# Tuning a nanobody against a YdhG-like protein

A methionine with tyrosines and a phenylalanine for company is the most distinctive residue of this site. It sits on a strand of the target, a YdhG-like domain-containing protein from Bacteroidota.

Target sequence: MKTFKDVDEYINIFLSEGQESLKEMRSVITKLLVVPGESISYEMPAYNINGRPLLYFASFKNHIGFYALPSAHAEFYKGLAKYKKGKGSVQFPLAERLPLELISKIVKFRVTKIL

Starting nanobody: EVQLVESGGGLVQPGGSLRLSCAASGFTDNFYSISWVRQAPGKGLEWIGRIFFDGYTDYNPSLESLVTISRDNSKNTLYLQMNSLRAEDTATYYCARGRGFSPGPLSNSDYWGQGTTVTVSS

Here is the predicted structure of the unmutated complex.
Amino acid sequence: MKTFKDVDEYINIFLSEGQESLKEMRSVITKLLVVPGESISYEMPAYNINGRPLLYFASFKNHIGFYALPSAHAEFYKGLAKYKKGKGSVQFPLAERLPLELISKIVKFRVTKIL
Amino acid sequence: EVQLVESGGGLVQPGGSLRLSCAASGFTDNFYSISWVRQAPGKGLEWIGRIFFDGYTDYNPSLESLVTISRDNSKNTLYLQMNSLRAEDTATYYCARGRGFSPGPLSNSDYWGQGTTVTVSS
Repeated sequence: MKTFKDVDEYINIFLSEGQESLKEMRSVITKLLVVPGESISYEMPAYNINGRPLLYFASFKNHIGFYALPSAHAEFYKGLAKYKKGKGSVQFPLAERLPLELISKIVKFRVTKIL
Repeated sequence: EVQLVESGGGLVQPGGSLRLSCAASGFTDNFYSISWVRQAPGKGLEWIGRIFFDGYTDYNPSLESLVTISRDNSKNTLYLQMNSLRAEDTATYYCARGRGFSPGPLSNSDYWGQGTTVTVSS
């Protein structure tokens, strides 16, 4: 059972500072999707194309977690070097501006791999 | 099937330290968190903290200075390190899988271990 009906509801539970960063992340992703599959999965914002997982993100106390599957994180390893990261995860600190151009490139890469 | 098995409980003196283990198996997806929760005799459940699949940890503020949650590199075992133990830390300690990445500490946990008992006494 989902805790949230949609991404709007998810974003609304956070403080206004965190909401702005979450809205920026959402905007970068949705702007690049031709047919957006936006939903809540695993209690967080989730995106798919034709039912295939594209990426996820979640808000934490001091960062946004971004999960674009291992191949994308490997492809952009150098661009992600300054961030705390794992095989399929990266943490973007809320104290810094989101790297929206980098995020856009990662999303485009993932879209190309799905289509 | 998901299975969680706690171990490492026992008798410890006040001021002492103890490390509990949670052996986890049967997970079929990548997006999970695992919480440590305790129940003192005659009391309700108290959430201690959790660790997410990417290693991020989140703690009950009242316990944050006393506990550390970690995972070994194999990702099959989680630990709860407890320091400066007091008699009030006497409880049965559980690990529980949280459904997804819920932002709240009161997740709808769907699988629980059987618990391991810690007694802090002279």

Every structure and binding effect below was computed, not measured. Numbering runs sequentially along each chain rather than following an antibody scheme. All substitutions were in the nanobody, and each step was built on and compared with the running best, initially the starting design.

## 1. Asp29→Tyr and Phe52→Gln

Asp29 in CDR1 grazed target Tyr42, while Phe52 in CDR2 lay against target Phe60. Predicted binding was greatly reduced, and the start remained the running best. No reliable pose emerged. Trading an aromatic contact for a polar amide may have hurt, though the added bulk at 29 could also have contributed.

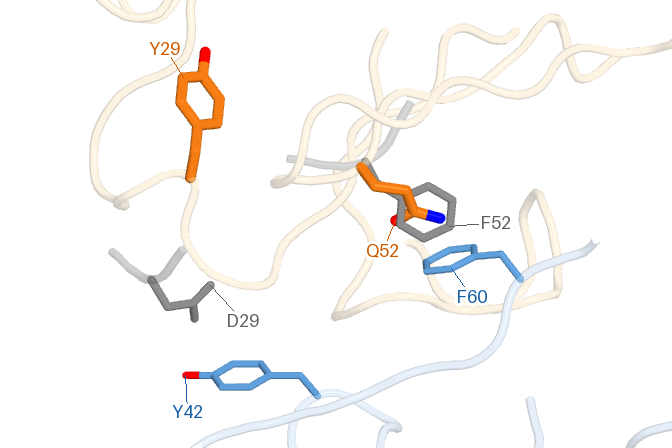
Phe52→Gln and Asp29→Tyr beside target Tyr42 and Phe60, with old side chains gray, new ones orange and target residues blue. Throughout, dashed lines are the polar contacts of just the one model drawn; the text follows the consensus of the predictions, so the two can differ.

## 2. Tyr56→Ser and Arg99→Ile

The nanobody's Tyr56, in CDR2, rested on target Phe60 and His63, and Arg99 in CDR3 brushed target Glu43. The variant came out behind in the prediction and was dropped. Ser56 still met Phe60 and hydrogen-bonded to target His63 and Gln91, but the pose shifted. Nanobody Phe31 and Phe101 left target Met44, and Phe101 lost its backbone hydrogen bond to target Tyr42. New contacts with target Tyr67 and Leu69 apparently did not compensate.

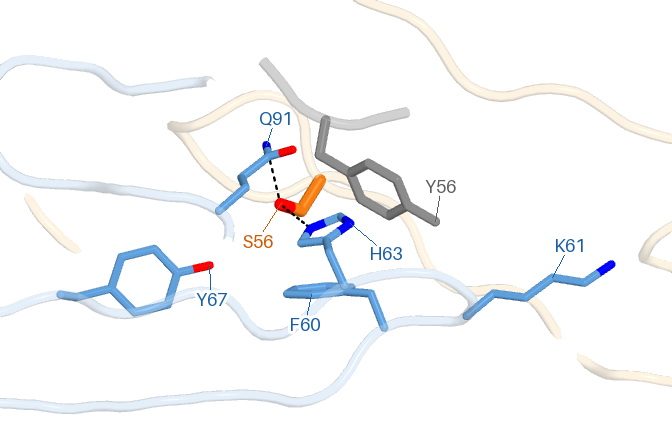
Tyr56→Ser with target Phe60, His63 and Gln91.

## 3. Phe52→Leu and Gly100→Glu

Phe52 contacted target Phe60, and Gly100 in CDR3 skimmed target Tyr42 and Glu43. A large predicted loss ruled this pair out. The model could not place the nanobody with confidence. Leucine may cover Phe60 poorly, or the new glutamate may be repelled by Glu43.

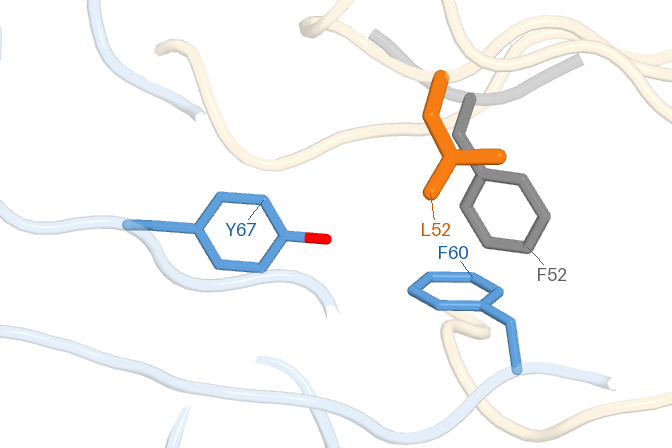
Phe52→Leu with target Phe60 and Tyr67.

## 4. Tyr56→Ser and Arg99→Leu

Serine again replaced the ring lying on target Phe60 and His63, while leucine replaced the arginine near target Glu43. Predicted affinity was much lower, so neither was kept. There was no dependable pose, and the contacts do not explain why leucine at 99 fared worse than isoleucine.

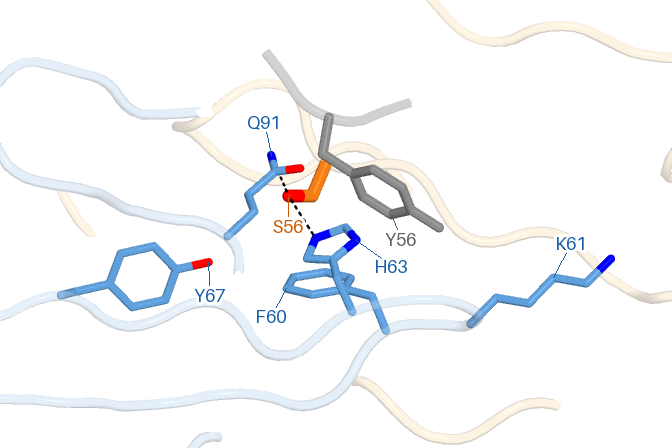
Tyr56→Ser among target Phe60, Lys61, His63, Tyr67 and Gln91.

## 5. Tyr56→Gln and Arg99→Asn

Amides went into the same positions, facing target Phe60 and His63 on one side and Glu43 on the other. The modelled interaction got far weaker, leaving the running best as it was. The binding mode was uncertain, but glutamine plausibly lacks the broad, flat surface that tyrosine offered those rings.

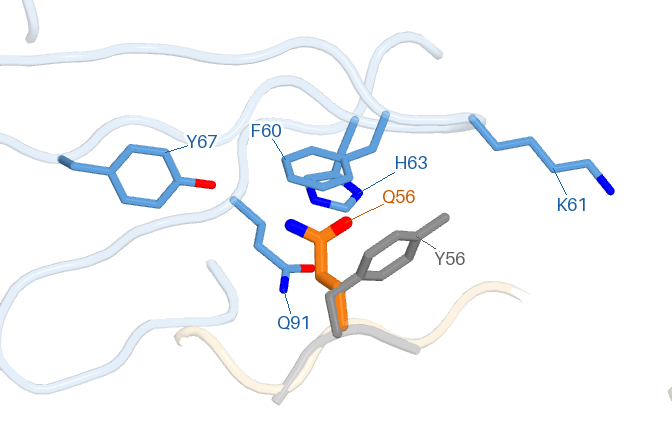
Tyr56→Gln, laid onto the earlier design's pose, with target Phe60 and His63.

## 6. Tyr56→Asn and Phe101→Ile

Nanobody Tyr56 touched target Phe60 and His63. Phe101 in CDR3 sat against target Met44, Phe60 and Tyr67, its backbone hydrogen-bonded to that of target Tyr42. This pair fell far behind in the prediction and was discarded. With no trustworthy pose, the loss of the ring at 56 cannot be separated from a possible poor fit of β-branched isoleucine at 101.

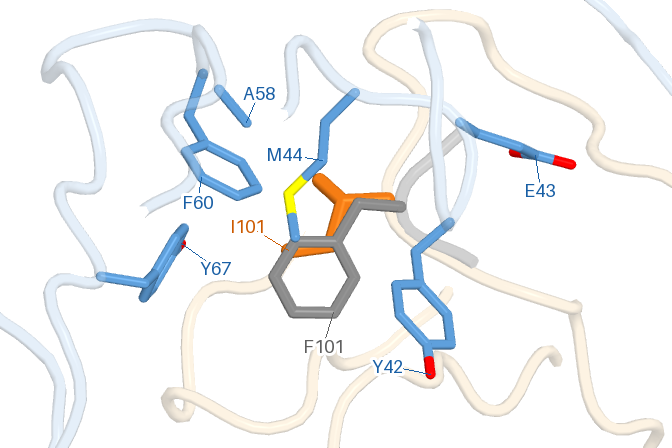
Phe101→Ile with target Tyr42, Met44, Phe60 and Tyr67.

## 7. Phe31→Leu and Tyr56→Ile

Phe31 in CDR1 nestled among the target's Tyr42, Met44, Tyr56 and Tyr67, while the nanobody's own Tyr56 met target Phe60 and His63. Predicted binding was sharply reduced, and the start stayed in place. No clear pose resulted. Both replacements are hydrophobic, which suggests that size or shape mattered at one or both positions.

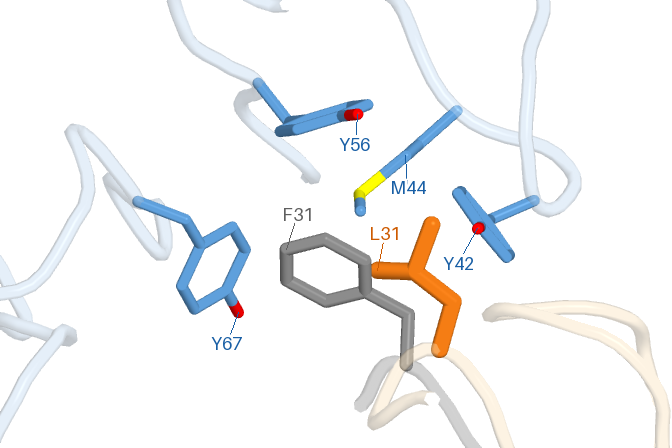
Phe31→Leu, laid onto the earlier design's pose, with target Tyr42, Met44, Tyr56 and Tyr67.

## 8. Asn30→Glu and Gly104→Tyr

Neither Asn30 in CDR1 nor Gly104 in CDR3 had a lasting contact with the target. The result was a large predicted gain, and both substitutions entered the running best. Tyr104 reached target Lys2, Phe4 and Ile13, and nanobody Arg99 settled against target Tyr42, while Glu30 made no consistent contact. Replacing glycine with a large, mostly nonpolar side chain may have extended the interface and steadied CDR3, although neither substitution was tested alone.

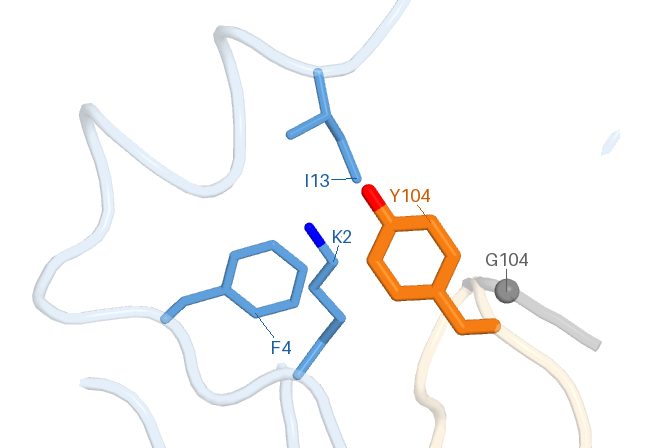
Gly104→Tyr with target Lys2, Phe4 and Ile13.

## 9. Ser102→Gly and Pro103→Gly

In CDR3, Ser102 leaned on target Glu43, and Pro103 fitted against target Phe4, Ile13 and Phe14. The modelled interaction got much weaker, so the step 8 design stood. Gly102 made a backbone hydrogen bond to Glu43, but Gly103 lost hold of the target. Nanobody Tyr104 also came off Phe4 and Ile13, and Arg99 off target Tyr42. Adjacent glycines probably loosened the loop as well as removing proline's nonpolar surface.

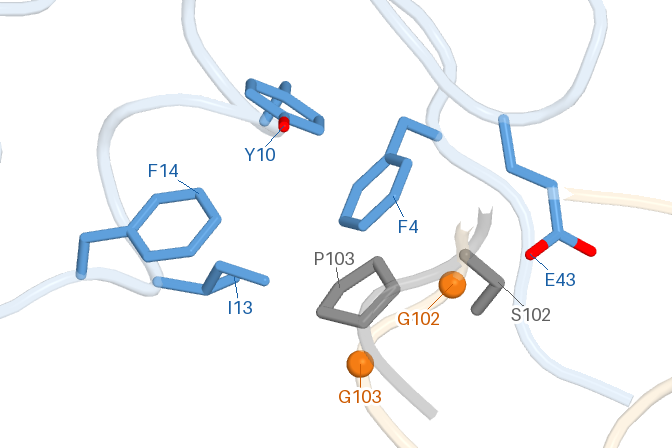
Pro103→Gly and Ser102→Gly with target Phe4, Ile13, Phe14 and Glu43.

## 10. Tyr56→Leu and Ser102→Gly

Nanobody Tyr56 covered target Phe60 and His63, and Ser102 adjoined target Glu43. Predicted affinity was lower, and the pair was set aside. Leu56 only grazed target Gln91, while the Gly102 backbone bonded to Glu43. Hydrogen bonds appeared to target Ser89 and Lys2, but CDR3 lost packing against target Phe14, Tyr42 and Ala58. The polar gains seem not to have repaid the lost packing.

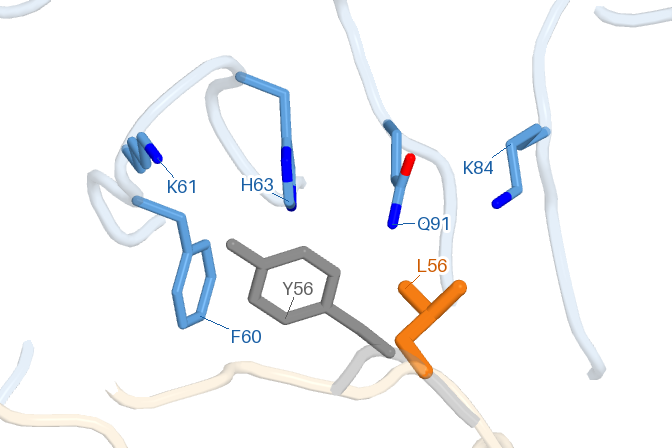
Tyr56→Leu with target Phe60, His63 and Gln91.

## 11. Gly98→Ser and Phe101→Leu

Gly98 in CDR3 had no regular target partner. Phe101 touched target Met44, Ala58, Phe60 and Tyr67, besides its backbone bond to target Tyr42. Predicted binding improved, making this the new running best. Leu101 kept the backbone bond and the contacts with Met44 and Tyr67, while Ser98 stayed clear of the interface. Nanobody Phe53 gained contact with target Ser89, and Ser107 hydrogen-bonded to target Glu43. The smaller leucine may have let the loops settle, or Ser98 may have restrained CDR3.

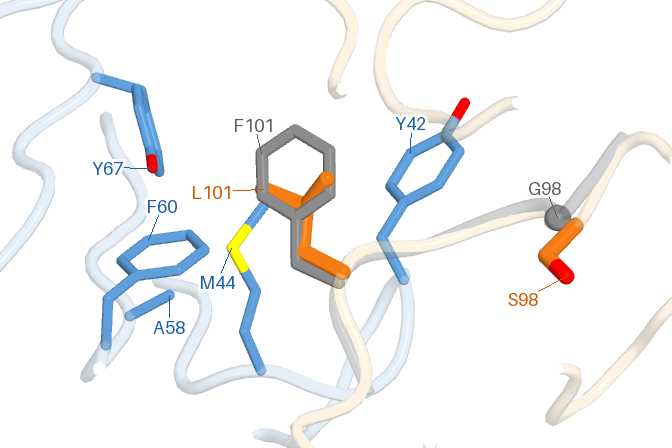
Phe101→Leu and Gly98→Ser with target Tyr42, Met44, Ala58, Phe60 and Tyr67.

## 12. Phe31→Leu and Phe53→His

Phe31 sat among target Met44 and the nearby tyrosines, and Phe53 in CDR2 lay on target Tyr67 and Ser89. The predicted loss was large, and the step 11 design was retained. No convincing pose was found. Less nonpolar surface around Tyr67, which both rings had touched, is a plausible cause.

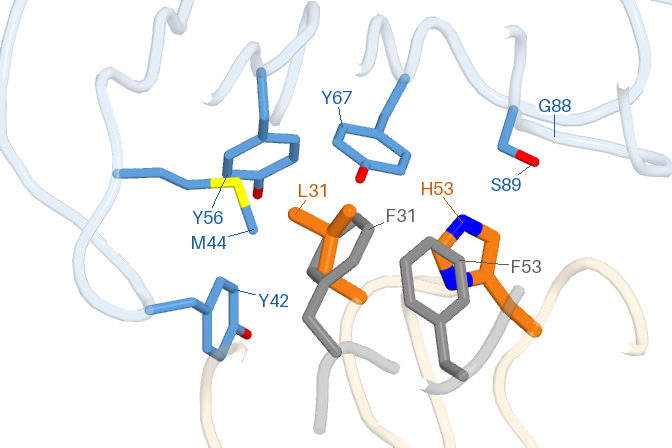
Phe31→Leu and Phe53→His with target Tyr42, Met44, Tyr67 and Ser89.

## 13. Tyr56→Trp and Leu101→Arg

Nanobody Tyr56 faced target Phe60 and His63, while Leu101 touched target Met44 and Tyr67 and paired with the Tyr42 backbone. The variant finished far behind in the prediction and was not carried forward. Its placement was unreliable. Burying a charge beside Met44 would probably be costly, and tryptophan may also have been too bulky.

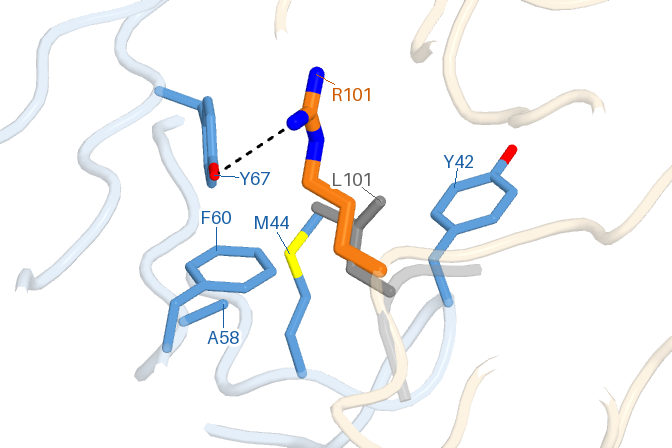
Leu101→Arg with target Tyr42, Met44, Phe60 and Tyr67.

## 14. Phe52→Glu and Ser107→Gly

Phe52 rested on target Phe60, and Ser107 in CDR3 hydrogen-bonded to target Glu43. With predicted affinity much lower, the running best held. Glu52 hardly reached Phe60, Gly107 lost the hydrogen bond, and nanobody Phe53 left target Ser89. Either substitution could account for the drop, which new contacts from nanobody Asp54 to Ser89 and Asn108 to Glu43 did not offset.

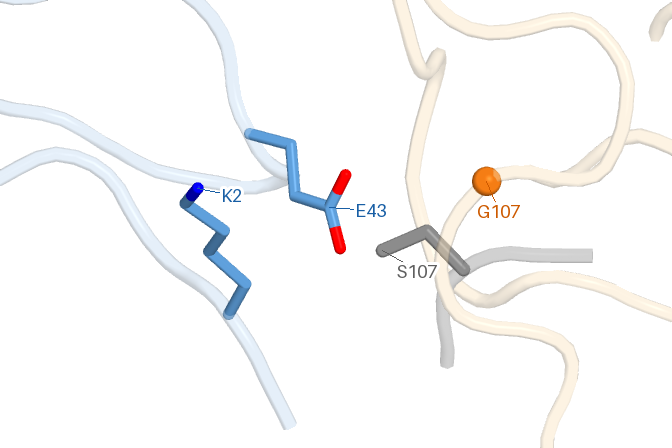
Ser107→Gly with target Lys2 and Glu43.

## 15. Phe31→Leu and Tyr56→His

Phe31 engaged target Met44 and its tyrosine neighbours, and nanobody Tyr56 engaged target Phe60 and His63. The modelled interaction became far weaker, and both substitutions were dropped. The pose was unresolved. Every variant with Leu31 had now lost heavily, hinting that the phenyl ring mattered, though each had also changed a CDR2 aromatic.

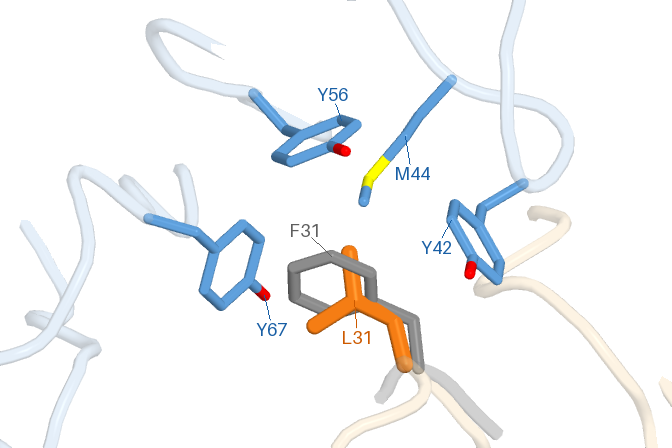
Phe31→Leu with target Tyr42, Met44, Tyr56 and Tyr67.

## 16. Phe31→Val and Tyr104→Asp

Phe31 occupied the tyrosine cluster around target Met44, while Tyr104 lay over target Phe4 and Ile13. Predicted binding was heavily reduced, so neither change stayed. No firm pose was obtained. Valine may be too short for the cluster, and aspartate is likely a poor partner for a nonpolar patch.

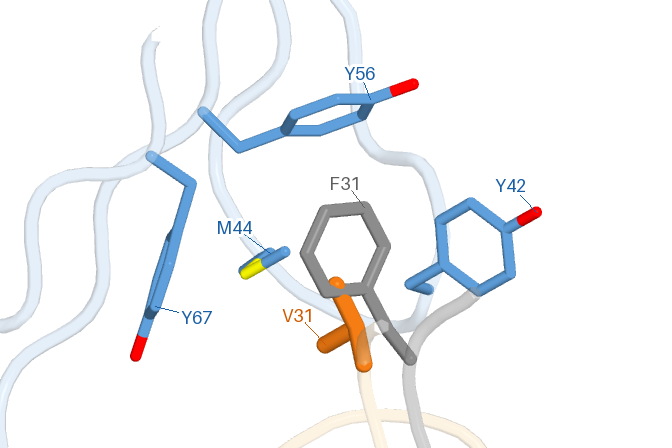
Phe31→Val with target Tyr42, Met44, Tyr56 and Tyr67.

## 17. Tyr104→Leu and Asn108→Ser

Tyr104 contacted target Phe4 and Ile13, and Asn108 in CDR3 hydrogen-bonded to target Glu43. Predicted binding was essentially unchanged, and the running best was kept. Ser108 preserved the hydrogen bond, while Leu104 merely brushed target Thr3. The contacts do not explain why the lost packing cost so little. Perhaps position 104 acts partly through loop shape.

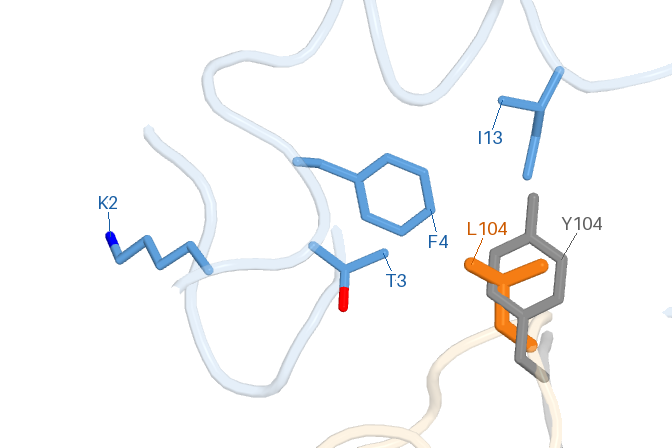
Tyr104→Leu with target Lys2, Thr3, Phe4 and Ile13.

## 18. Glu30→Gly and Leu101→Arg

Glu30 lightly touched target Tyr42, while Leu101 bonded to that residue's backbone and lay against target Met44 and Tyr67. The pair brought a large predicted loss and was rejected. It gave no credible pose. Arg101 was common to this step and step 13, which suggests that a long, charged side chain does not suit the spot.

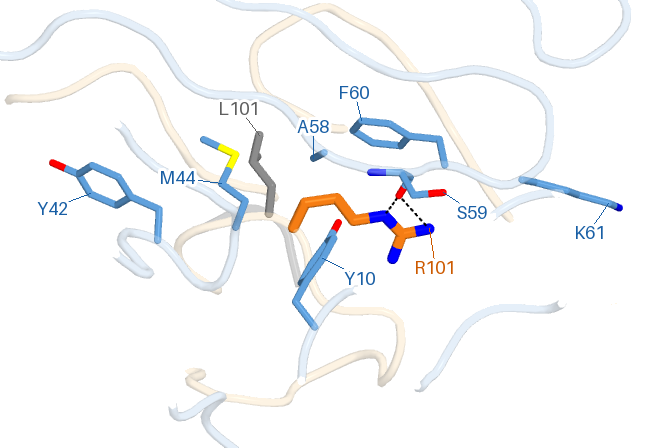
Leu101→Arg with target Tyr42, Met44, Ala58 and Phe60.

## What this target wants

The best design overall came from step 11. It carried Asn30→Glu, Gly98→Ser, Phe101→Leu and Gly104→Tyr, had a confidently modelled interface, and came out far ahead of the start in the prediction.

Final nanobody: EVQLVESGGGLVQPGGSLRLSCAASGFTDEFYSISWVRQAPGKGLEWIGRIFFDGYTDYNPSLESLVTISRDNSKNTLYLQMNSLRAEDTATYYCARSRGLSPYPLSNSDYWGQGTTVTVSS

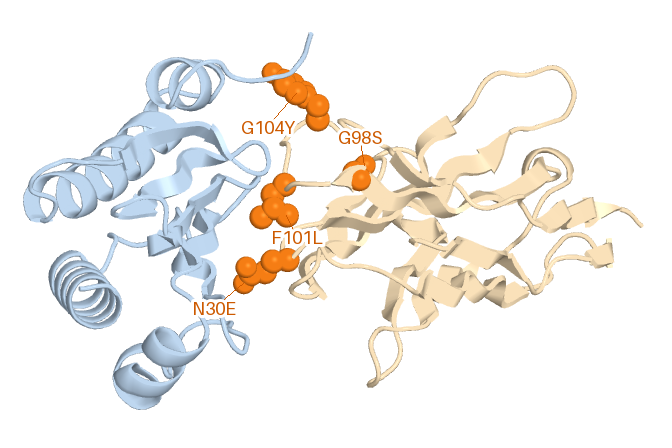
The final complex, with the target pale blue, the nanobody pale orange and side chains that differ from the start as orange spheres.

Because substitutions came in pairs, preferences at single positions are inferences. The predictions favor aromatic side chains in CDR1 and CDR2: Phe31 among target Met44 and its tyrosines, Phe52 on target Phe60, Phe53 on target Tyr67, and nanobody Tyr56 across target Phe60 and His63.

In CDR3, they favor leucine at 101, with its backbone bonded to target Tyr42, and proline at 103 against target Phe4, Ile13 and Phe14. Position 104 suits a large uncharged residue such as tyrosine or leucine. Small polar side chains at 102, 107 and 108 supply hydrogen bonds to target Glu43.

The predictions argue against charges at 52, 101 or 104, against replacing the CDR1 and CDR2 contact rings, and against glycines at the CDR3 contact positions. Wherever a variant came out behind with its pose still defined, it had lost packing, and new hydrogen bonds did not rescue it.